The target is the cell division protein ZapA from Eubacteriales, and the sequence used here may be only one domain of it. ZapA is known for associating with FtsZ, the protein that forms the bacterial division ring. The binder is a 79-residue minibinder whose contacts come mainly from helix 1, with support from helix 2.

Target sequence: MGDKVEVKIYGQTYSISGDKTQEEIEKIADYVDDRMHLVSKVMGRNGTGAVAVLSSINIAEEYFDQQEEMERLRVANQQLERDSAHYIKLWEDAKKNYKQTREAMEKLKLEGQKEDKRFQELQAKCSEFENQIFDLQMENIQLKSQIEKLQKG

Starting binder sequence: MSIEFLELELIYMRKYRRLLQFILVNLEVLLEAMKDNGSNPAIIEIVERIIEGVRADIREVEEDIEEAERKKREIEEES

Predicted complex (target, then binder):
């Protein structure tokens, strides 16, 4: 036997079946019953048919309002996803640029160290020449003295 | 290594950290909005994992900054 749920709506009993649970069907029935009673209070002593039609119109209005709200949320979620992708891309690009720049900075540092070393080597060579010039100057003095002694003698 | 080069590195690293901080704040705002709007749970999980990655990168650059600051102090103390 299929699952049937008996509900009471605006004084009438209905047997409802389908894919929904008893709890869900009872919730639907209670909602319709409440809406019909609210309409009845506004309309006064009208027949059940008029109350049902106006209640149906109110429920349809709620349905279309909810559809508009769902579309607004769908659009908003799409924008949130696009905004998230933007910042994820920005992070990826920033990280890549940071790594590349740090590598370039390290290469510049090493190049500077090589140039300092080359400068120090040139200074050492200049000092060697200065020492050789000093030695040659001393030898010149000695040679002049030796030559002078030979001439006098 | 010259102190002027360390100062350029520090400036660059601090700007990178600041950029990461802005990215993090914006992603956190977007994540909260996504949760409030009932966005796709798979996408929410992806954004959460990205946020963890940005936080890790912030910690990494903060360590780099501390190291550069220590080297700068050592050079200043030698003069």
């Amino acid at each position: 036997m299929g699952d049937k749920v008996e509900v009471k709506i605006y004084g009438q009993t209905y047997s409802i079946s389908g894919d929904k649970t008893q709890e869900e069907i009872e919730k639907i029935a209670d909602y319709v019953d409440d809406r019909m009673h609210l309409v009845s209070k506004v309309m006064g002593r009208n027949g059940t048919g008029a109350v049902a039609v106006l209640s149906s119109i109110n429920i349809a209005e709620e349905y279309f309002d909810q559809q508009e709200e769902m579309e607004r949320l769908r659009v908003a979620n799409q924008q949130l996803e696009r905004d998230s992708a933007h910042y994820i891309k920005l992070w990826e690009d920033a990280k890549k640029n940071y790594k590349q720049t740090r590598e370039a900075m390290e290469k510049l540092k090493l190049e500077g160290q090589k140039e300092d070393k080359r400068f120090q080597e040139l200074q050492a060579k200049c000092s060697e020449f200065e020492n050789q010039i000093f030695d040659l100057q001393m030898e010149n003095i000695q040679l002049k003295s030796q030559i002078e002694k030979l001439q006098k003698g | 290594m010259s102190i002027e080069f360390l100062e350029l590195e520090l400036i660059y690293m601090r700007k990178y950290r600041r950029l990461l901080q802005f990215i993090l704040v914006n992603l956190e705002v977007l994540l909260e909005a996504m949760k409030d709007n009932g966005s796709n749970p798979a996408i929410i999980e992806i954004v959460e994992r990205i946020i963890e990655g940005v936080r890790a990168d912030i910690r990494e650059v903060e360590e780099d900054i501390e190291e550069a600051e220590r080297k700068k102090r050592e050079i200043e103390e030698e003069s």

The starting design lies along a helical stretch of the target running from N77 to M105 and K109. This surface is mixed: L80, Y87, L90, W91 and Y98 offer nonpolar or aromatic area, while E81, K95, R102 and K109 bring charge. Binder residues F5, Y12, Y16, I23, L27 and L30 cover much of the first kind, and binder D57 and D64 form salt bridges with target K95 and R102.

All structures and rankings here are computed estimates of interface quality; no experiment stands behind them. Each variant is compared with the baseline, the best-ranked design up to that point.

## Variant 1: positions 1, 5, 16 and 57

The substitutions are M1→Y, F5→Q, Y16→K and D57→E. Together they bring a large predicted loss, and the baseline stays. In the baseline, binder F5 packs against target M105, L108 and K109, Y16 covers A94, K95 and Y98, and D57 pairs with K95 and hydrogen-bonds to W91. M1, in the loop before helix 1, has no steady contact. The variant's pose is too uncertain to read new contacts. A likely factor is that F5→Q and Y16→K replace aromatic side chains with polar or charged ones, and K16 would also sit near K95.

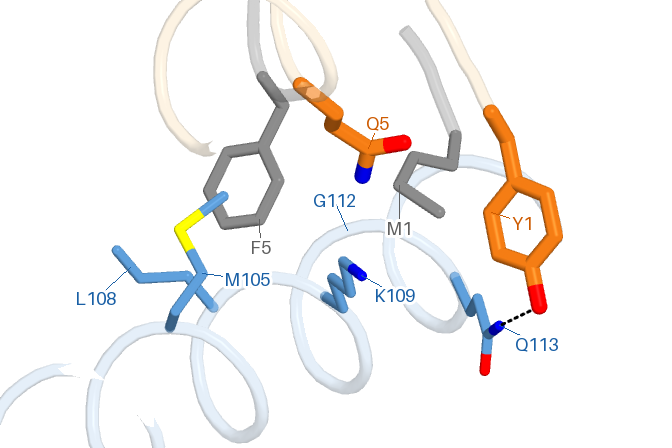
Close-up of F5→Q and M1→Y near target M105, L108, K109, G112 and Q113, with the old side chains gray, the new ones orange and the target's residues blue. Only one of the repeated predictions is pictured each time, with dashes for its possible hydrogen bonds; only those that persist from model to model count as bonds in the text.

## Variant 2: positions 12, 15, 39 and 64

This variant carries Y12→F, K15→L, S39→D and D64→F. It is predicted to boost binding plainly and becomes the new baseline. On helix 1, Y12 gives up hydrogen bonds to target T101 and the backbone of N97, but F12 packs on Y98, T101, L122, K125, C126 and F129. K15 had no steady contact; L15 packs on C126, F129, E130 and I133. In the loop, D39 replaces a hydrogen bond to N77 with packing on N77 and E81, whose like charge is close. On helix 2, F64 loses D64's salt bridge with R102 and makes only slight contact. The added nonpolar contact with a second target helix probably outweighs the lost polar bonds, though the four changes are not separated.

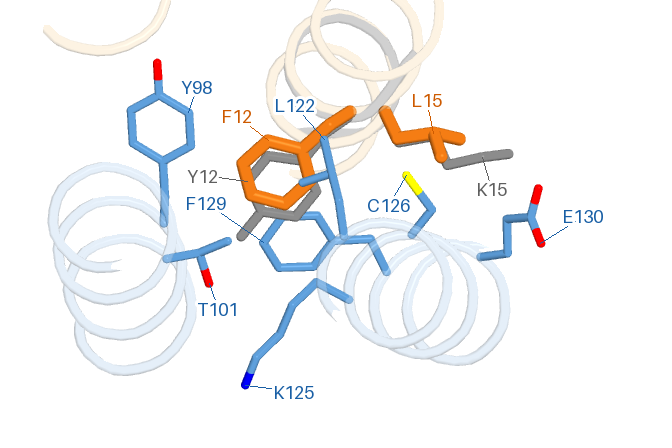
Close-up of Y12→F and K15→L, with the old binder laid onto the new pose, near target Y98, T101, L122, K125, C126, F129 and E130.

## Variant 3: positions 1 and 29

With M1→N and V29→S, predicted binding is essentially unchanged, so the baseline is kept. Binder V29, on helix 1, packs on target L143 and K144, whereas S29 only grazes I147. N1 has slight contact with E115 and F119, much as M1 had with K109. Neighboring L30 gains packing on I147, which may offset the smaller side chain at 29.

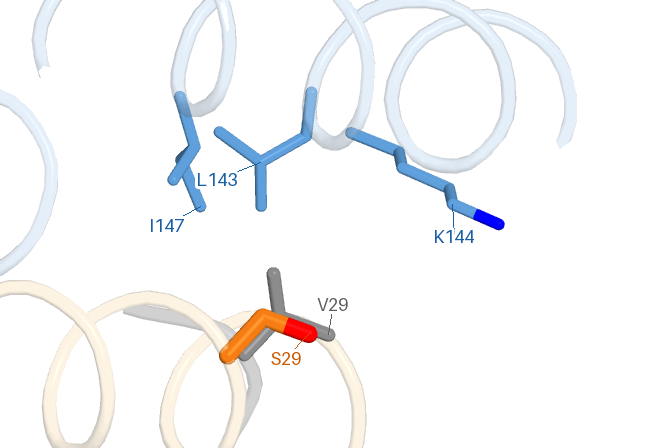
Close-up of V29→S near target L143, K144 and I147.

## Variant 4: positions 8, 9, 29 and 39

Here L8→D, E9→R, V29→F and D39→I are combined, and a large loss in affinity is expected; none is carried forward. Binder L8 packs on target F119, L122 and Q123, but D8 has only marginal contact there. R9 gains a salt bridge with E106 while sitting close to the like-charged K109. F29 and I39 still pack, on K144 and I147 and on N77 and L80. F5 also loses R118, F119 and L122. A charged residue in place of L8 suits this nonpolar patch poorly and may contribute, but the group hides each share.

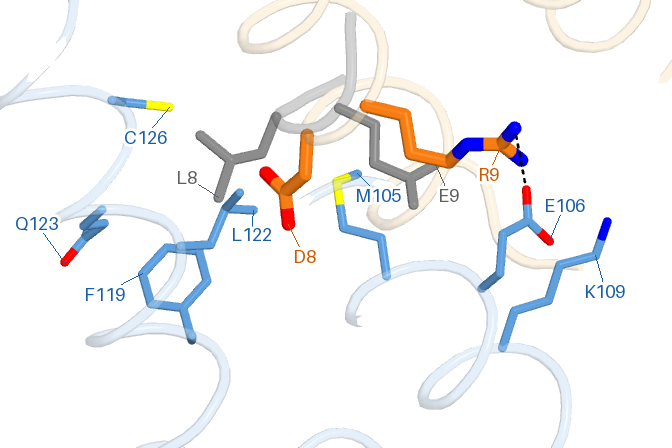
Close-up of L8→D and E9→R near target M105, E106, K109, F119, L122, Q123 and C126.

## Variant 5: positions 15, 20, 27 and 36

The set is L15→R, L20→F, L27→K and D36→Q, all on helix 1. It ranks far lower than the baseline, which remains in place. Binder L15 packs on target C126, F129, E130 and I133, and L27 packs on Y87; L20 and D36 have only slight contact, with W91 and Q151. The new pose cannot be trusted in detail. Two positive charges replacing buried leucines are a plausible cause.

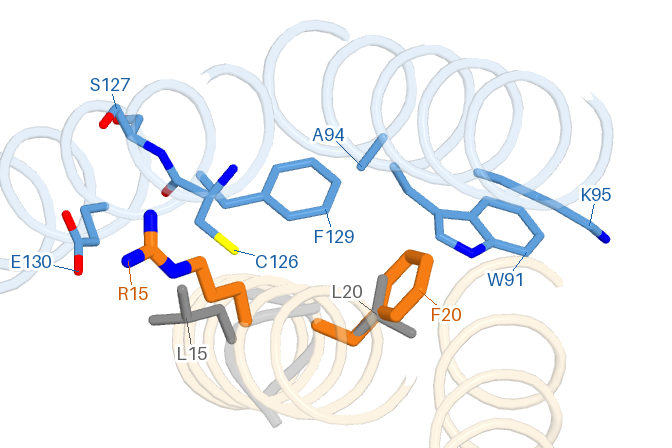
Close-up of L15→R and L20→F, with the variant laid onto the earlier design's pose, near target W91, A94, K95, C126, S127, F129 and E130.

## Variant 6: positions 16, 22, 39 and 64

Y16→E, F22→M, D39→S and F64→L are predicted to diminish binding severely, and the baseline holds. Binder Y16 packs on target A94, K95, Y98 and F129; E16 keeps only Y98 and F129. M22 retains L136 and Q137 but loses I133. S39 regains a hydrogen bond to N77, and L64 touches Y98 and R102 as lightly as F64 did. F5 loses R118 and F119 and gains K109. Replacing an aromatic ring with a charged side chain at position 16 may account for part of the loss.

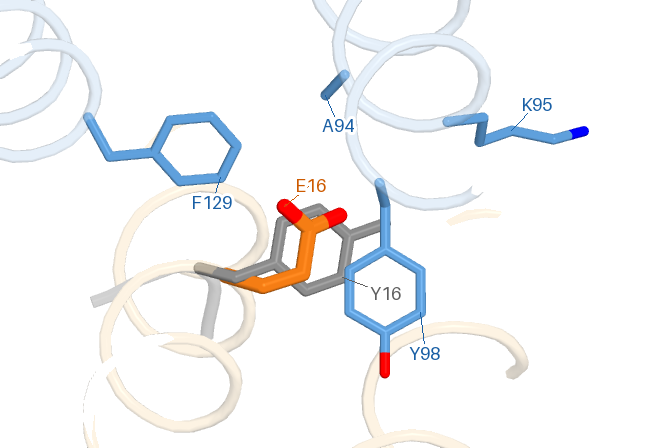
Close-up of Y16→E near target A94, K95, Y98 and F129.

## Variant 7: positions 22, 57, 61 and 64

F22→M, D57→E, V61→N and F64→H leave predicted affinity about level, and the baseline does not change. Binder M22 again loses target I133. E57 packs on K95 but lacks D57's hydrogen bond to W91 and its salt bridge. On the same helix 2, N61 exchanges packing on Y98 for a hydrogen bond to it, and H64 gains packing and a hydrogen bond with R102. New polar contacts may balance those lost. F22→M is tolerated in this company, so it is less likely to be what sank the previous variant.

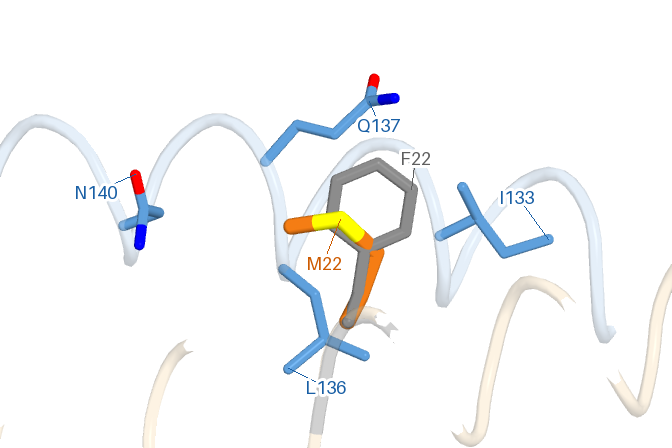
Close-up of F22→M near target I133, L136, Q137 and N140.

## Variant 8: positions 18, 36, 43 and 57

R18→E, D36→G, I43→M and D57→R give a large predicted loss, and all four are dropped. In the baseline, binder R18 packs on target I133, I43 on E81, and D57 on W91 and K95, with a salt bridge to K95. No reliable placement emerges for the variant. D57→R would set a positive charge near K95 where a negative one had been, a probable contributor, though not an isolated one.

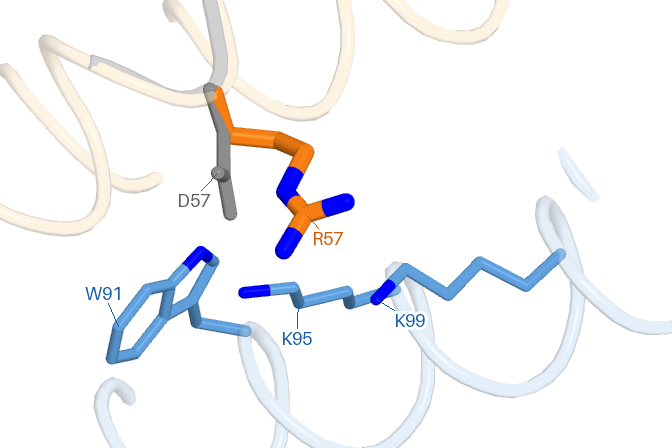
Close-up of D57→R, with the variant laid onto the earlier design's pose, near target W91, K95 and K99.

## Variant 9: positions 22, 23, 26 and 57

The substitutions are F22→Y, I23→L, N26→T and D57→Y. The variant ranks far below the baseline, which stands. Binder I23 packs on target L90, W91 and L136, while N26 hydrogen-bonds to Y87 and N140. D57 again supplies the salt bridge with K95. The predicted pose is too unsure to show what replaces these contacts. Loss of the negative charge at 57 may matter, but three other changes accompany it.

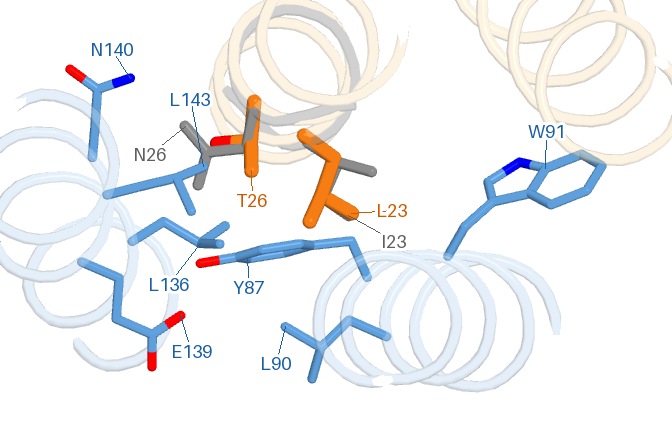
Close-up of N26→T and I23→L, with the variant laid onto the earlier design's pose, near target Y87, L90, W91, L136, E139, N140 and L143.

## Variant 10: positions 1 and 23

M1→N and I23→L produce no clear predicted change, and the baseline is retained. Binder L23 keeps I23's packing on target L90, W91 and L136 and adds Y87. N1 packs on E115 and hydrogen-bonds to it through its own backbone. N26 trades its hydrogen bond to Y87 for one to the backbone of L136. Leucine and isoleucine are similar in size and polarity, which fits the level result.

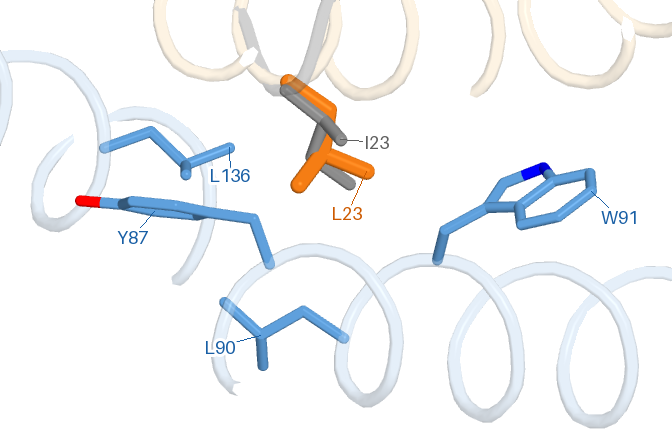
Close-up of I23→L near target Y87, L90, W91 and L136.

## Variant 11: positions 12 and 23

F12→L and I23→K are expected to reduce affinity greatly, so neither is kept. Binder F12 spans target Y98, T101, L122, K125, C126 and F129, and I23 sits against L90, W91 and L136. The variant has no dependable pose. A lysine facing that nonpolar group is a likely problem; whether losing the ring at position 12 also hurts cannot be told from this pair.

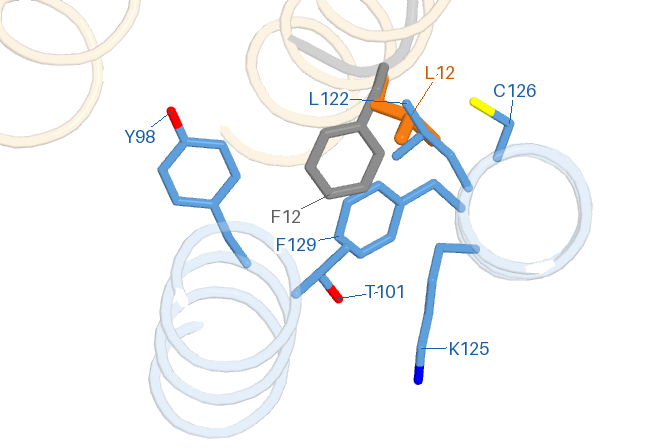
Close-up of F12→L, with the variant laid onto the earlier design's pose, near target Y98, T101, L122, K125, C126 and F129.

## Variant 12: positions 4, 16, 29 and 50

E4→K, Y16→F, V29→L and I50→M leave the predicted ranking roughly where it was, and the baseline continues. Binder F16 packs on the same target residues as Y16: A94, K95, Y98 and F129. M50, on helix 2, likewise keeps I88 and W91. L29 holds K144 but not L143, and K4 touches F119 only lightly. L27 gains S84 and I88, while N26 loses its hydrogen bond to Y87. Position 16 keeps its aromatic ring, consistent with its unchanged contacts.

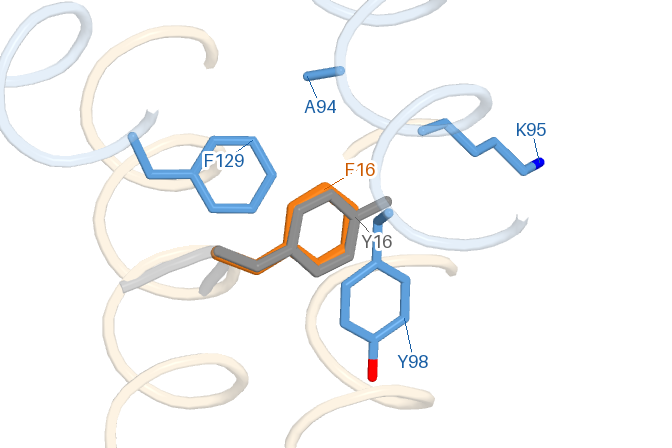
Close-up of Y16→F near target A94, K95, Y98 and F129.

## Variant 13: positions 19, 23, 25 and 64

L19→H, I23→Y, V25→I and F64→Y bring a large predicted loss, and the baseline is unchanged. Binder L19 packs on target F129, Q132, I133 and L136, and I23 on L90, W91 and L136. V25 and F64 have only light contact. The new arrangement is not predicted with confidence. A more polar residue at 19 and a bulkier one at 23 could both disturb nonpolar packing, but their effects are not separated.

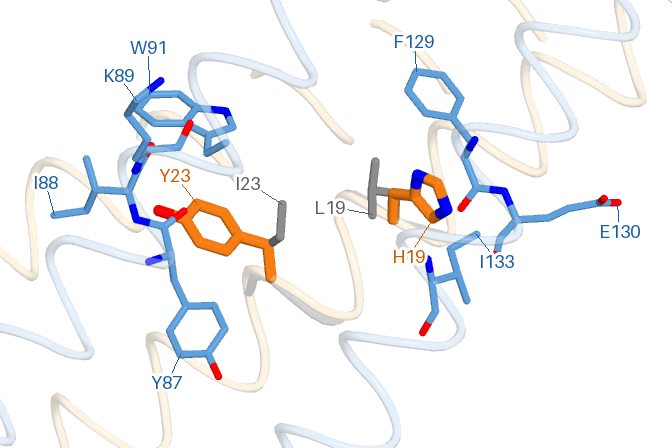
Close-up of L19→H and I23→Y, with the variant laid onto the earlier design's pose, near target Y87, I88, K89, W91, F129, E130 and I133.

## Variant 14: positions 26 and 27

N26→K with L27→F is predicted to diminish binding plainly, and the baseline is kept. Binder K26 gains a salt bridge with target E139 and keeps a hydrogen bond to N140, but loses the one to Y87 and the packing on L143. F27 packs on Y87 and adds I88. Elsewhere, L15 loses F129, L19 loses L136 and V29 loses K144. Those scattered losses may outweigh the local gains, perhaps because both new side chains are larger.

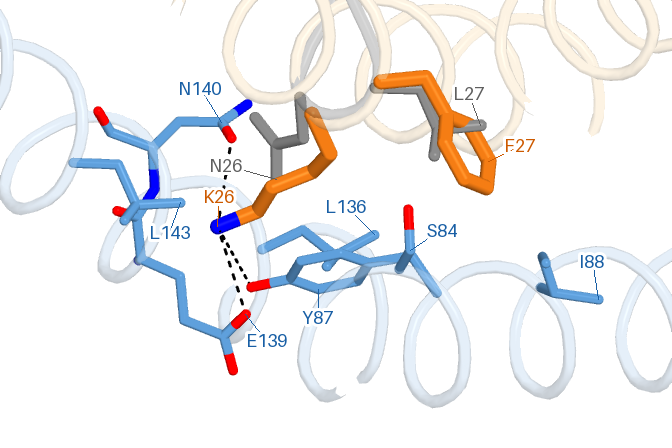
Close-up of N26→K and L27→F near target S84, Y87, I88, L136, E139, N140 and L143.

## Variant 15: positions 22, 29, 36 and 50

F22→D, V29→D, D36→T and I50→F yield a predicted ranking close to the baseline's, which remains. Binder D22 keeps target L136 but loses I133 and Q137, and D29 makes only slight contact with K144 and I147. T36 grazes Q151 as D36 did, and F50 still packs on I88 and W91. L27 gains S84 and I88. The contacts do not fully explain why so much lost packing costs so little.

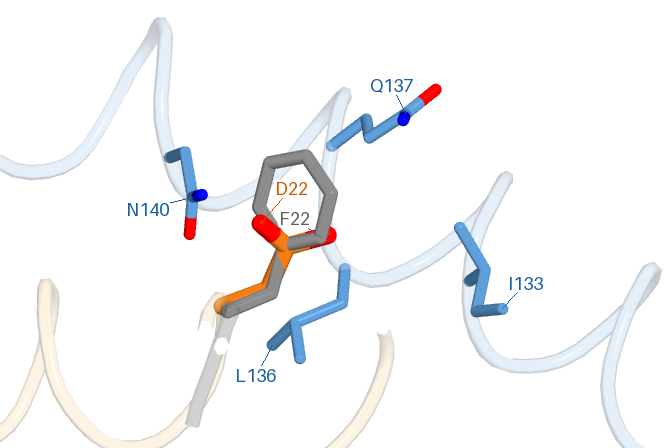
Close-up of F22→D near target I133, L136, Q137 and N140.

## Variant 16: positions 30 and 57

L30→F and D57→N together cause a large predicted loss, and the baseline stays in use. Binder L30 packs on target L80, D83, S84, Y87 and L143, while D57 bonds to W91 and K95. The resulting pose is unreliable. Asparagine has no charge with which to keep the salt bridge to K95, and phenylalanine is larger than leucine; either could contribute.

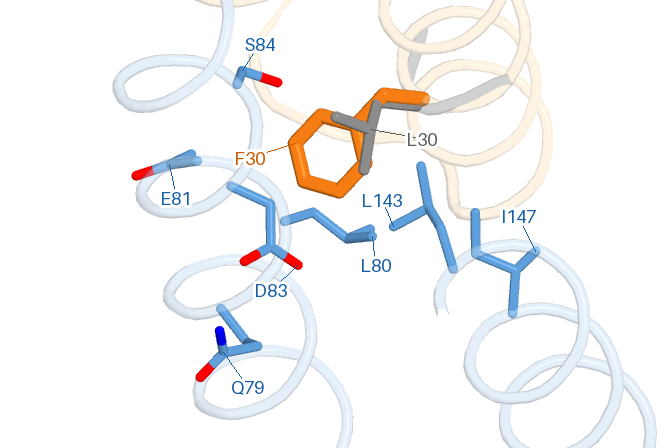
Close-up of L30→F, with the variant laid onto the earlier design's pose, near target Q79, L80, E81, D83, S84, L143 and I147.

## Variant 17: positions 16 and 22

Y16→F and F22→L give a plain predicted gain, and both are carried forward in a new baseline. Binder F16 packs on target A94, K95, Y98 and F129, exactly as Y16 did. L22 likewise keeps I133, L136 and Q137. Both side chains stay nonpolar where they meet the target, but unchanged contacts do not explain the improvement, and the pair shares the credit.

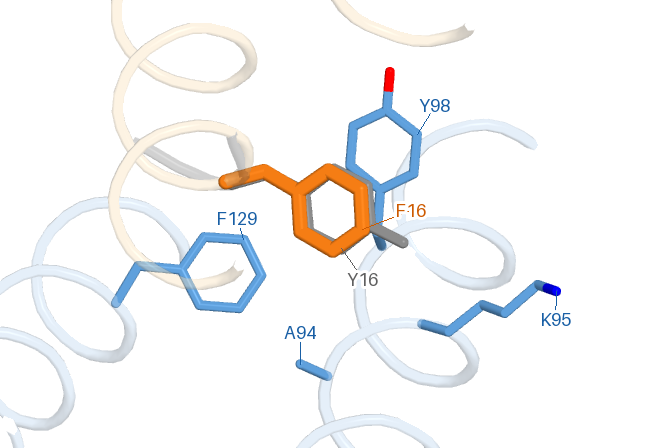
Close-up of Y16→F near target A94, K95, Y98 and F129.

## Variant 18: positions 26 and 68

N26→A and A68→V make no appreciable difference to predicted binding, so the baseline is not replaced. Binder A26 still packs on target Y87 but loses the hydrogen bonds to Y87 and N140 and the packing on N140 and L143. Position 68, on helix 2, has no steady contact before or after. L22 gains a hydrogen bond to N140 through its backbone, and V29 gains packing on I147, which may compensate.

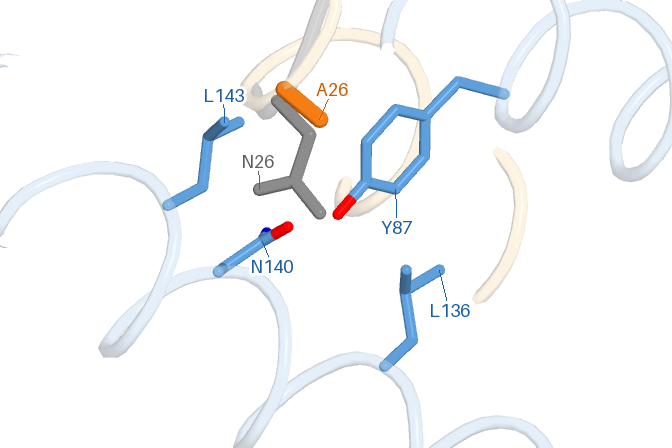
Close-up of N26→A near target Y87, L136, N140 and L143.

## Final design

The best-ranked design is the variant with Y16→F and F22→L, built on the earlier Y12→F, K15→L, S39→D and D64→F. It has a plain predicted gain over the starting design.

Final binder sequence: MSIEFLELELIFMRLFRRLLQLILVNLEVLLEAMKDNGDNPAIIEIVERIIEGVRADIREVEEFIEEAERKKREIEEES

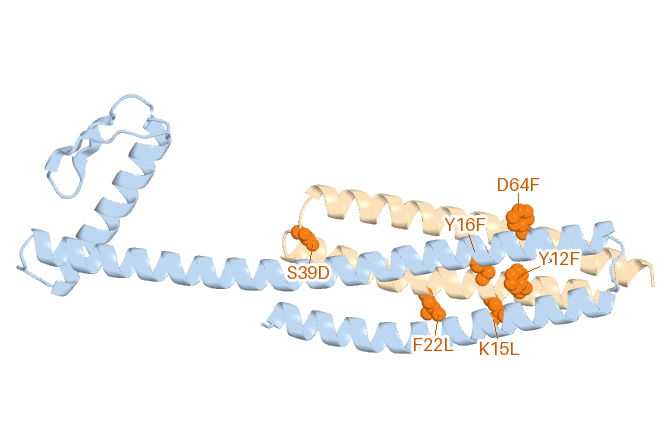
The whole final complex, with the target pale blue, the binder pale orange and the side chains that differ from the start shown as orange spheres.

## What this target wants from a binder

The predictions favor a binder whose helix 1 lays a nonpolar face between two target helices. F5, L8, F12, L15, F16, L19, I23, L27 and L30 carry most of that face. Position 16 favors an aromatic side chain: phenylalanine does well, while lysine and glutamate appear only in variants with large predicted losses. Phenylalanine at 12 and leucine at 15 belong to the group that brought the first gain. Position 23 accepts isoleucine or leucine, but lysine and tyrosine there coincide with large losses.

On helix 2, position 57 favors a negative charge beside target K95 and W91. Aspartate is in the best design, and glutamate is tolerated in one group but not another. Asparagine, arginine and tyrosine occur only in variants that fall far behind.

Other positions are more forgiving. Position 29 tolerates serine, leucine and aspartate, and position 50 tolerates methionine and phenylalanine. Position 22 accepts even aspartate in one group, although leucine is in the best design. N26 makes hydrogen bonds, yet alanine ranks about level, so those bonds do not seem essential.

The main thing to avoid is polar or charged side chains in the central nonpolar face, along with positive charge near K95. Most of these warnings come from substitutions made together, so they are leads to test one at a time. Aspartate at 39 is also unsettled: it is in the best design, despite its like charge near E81.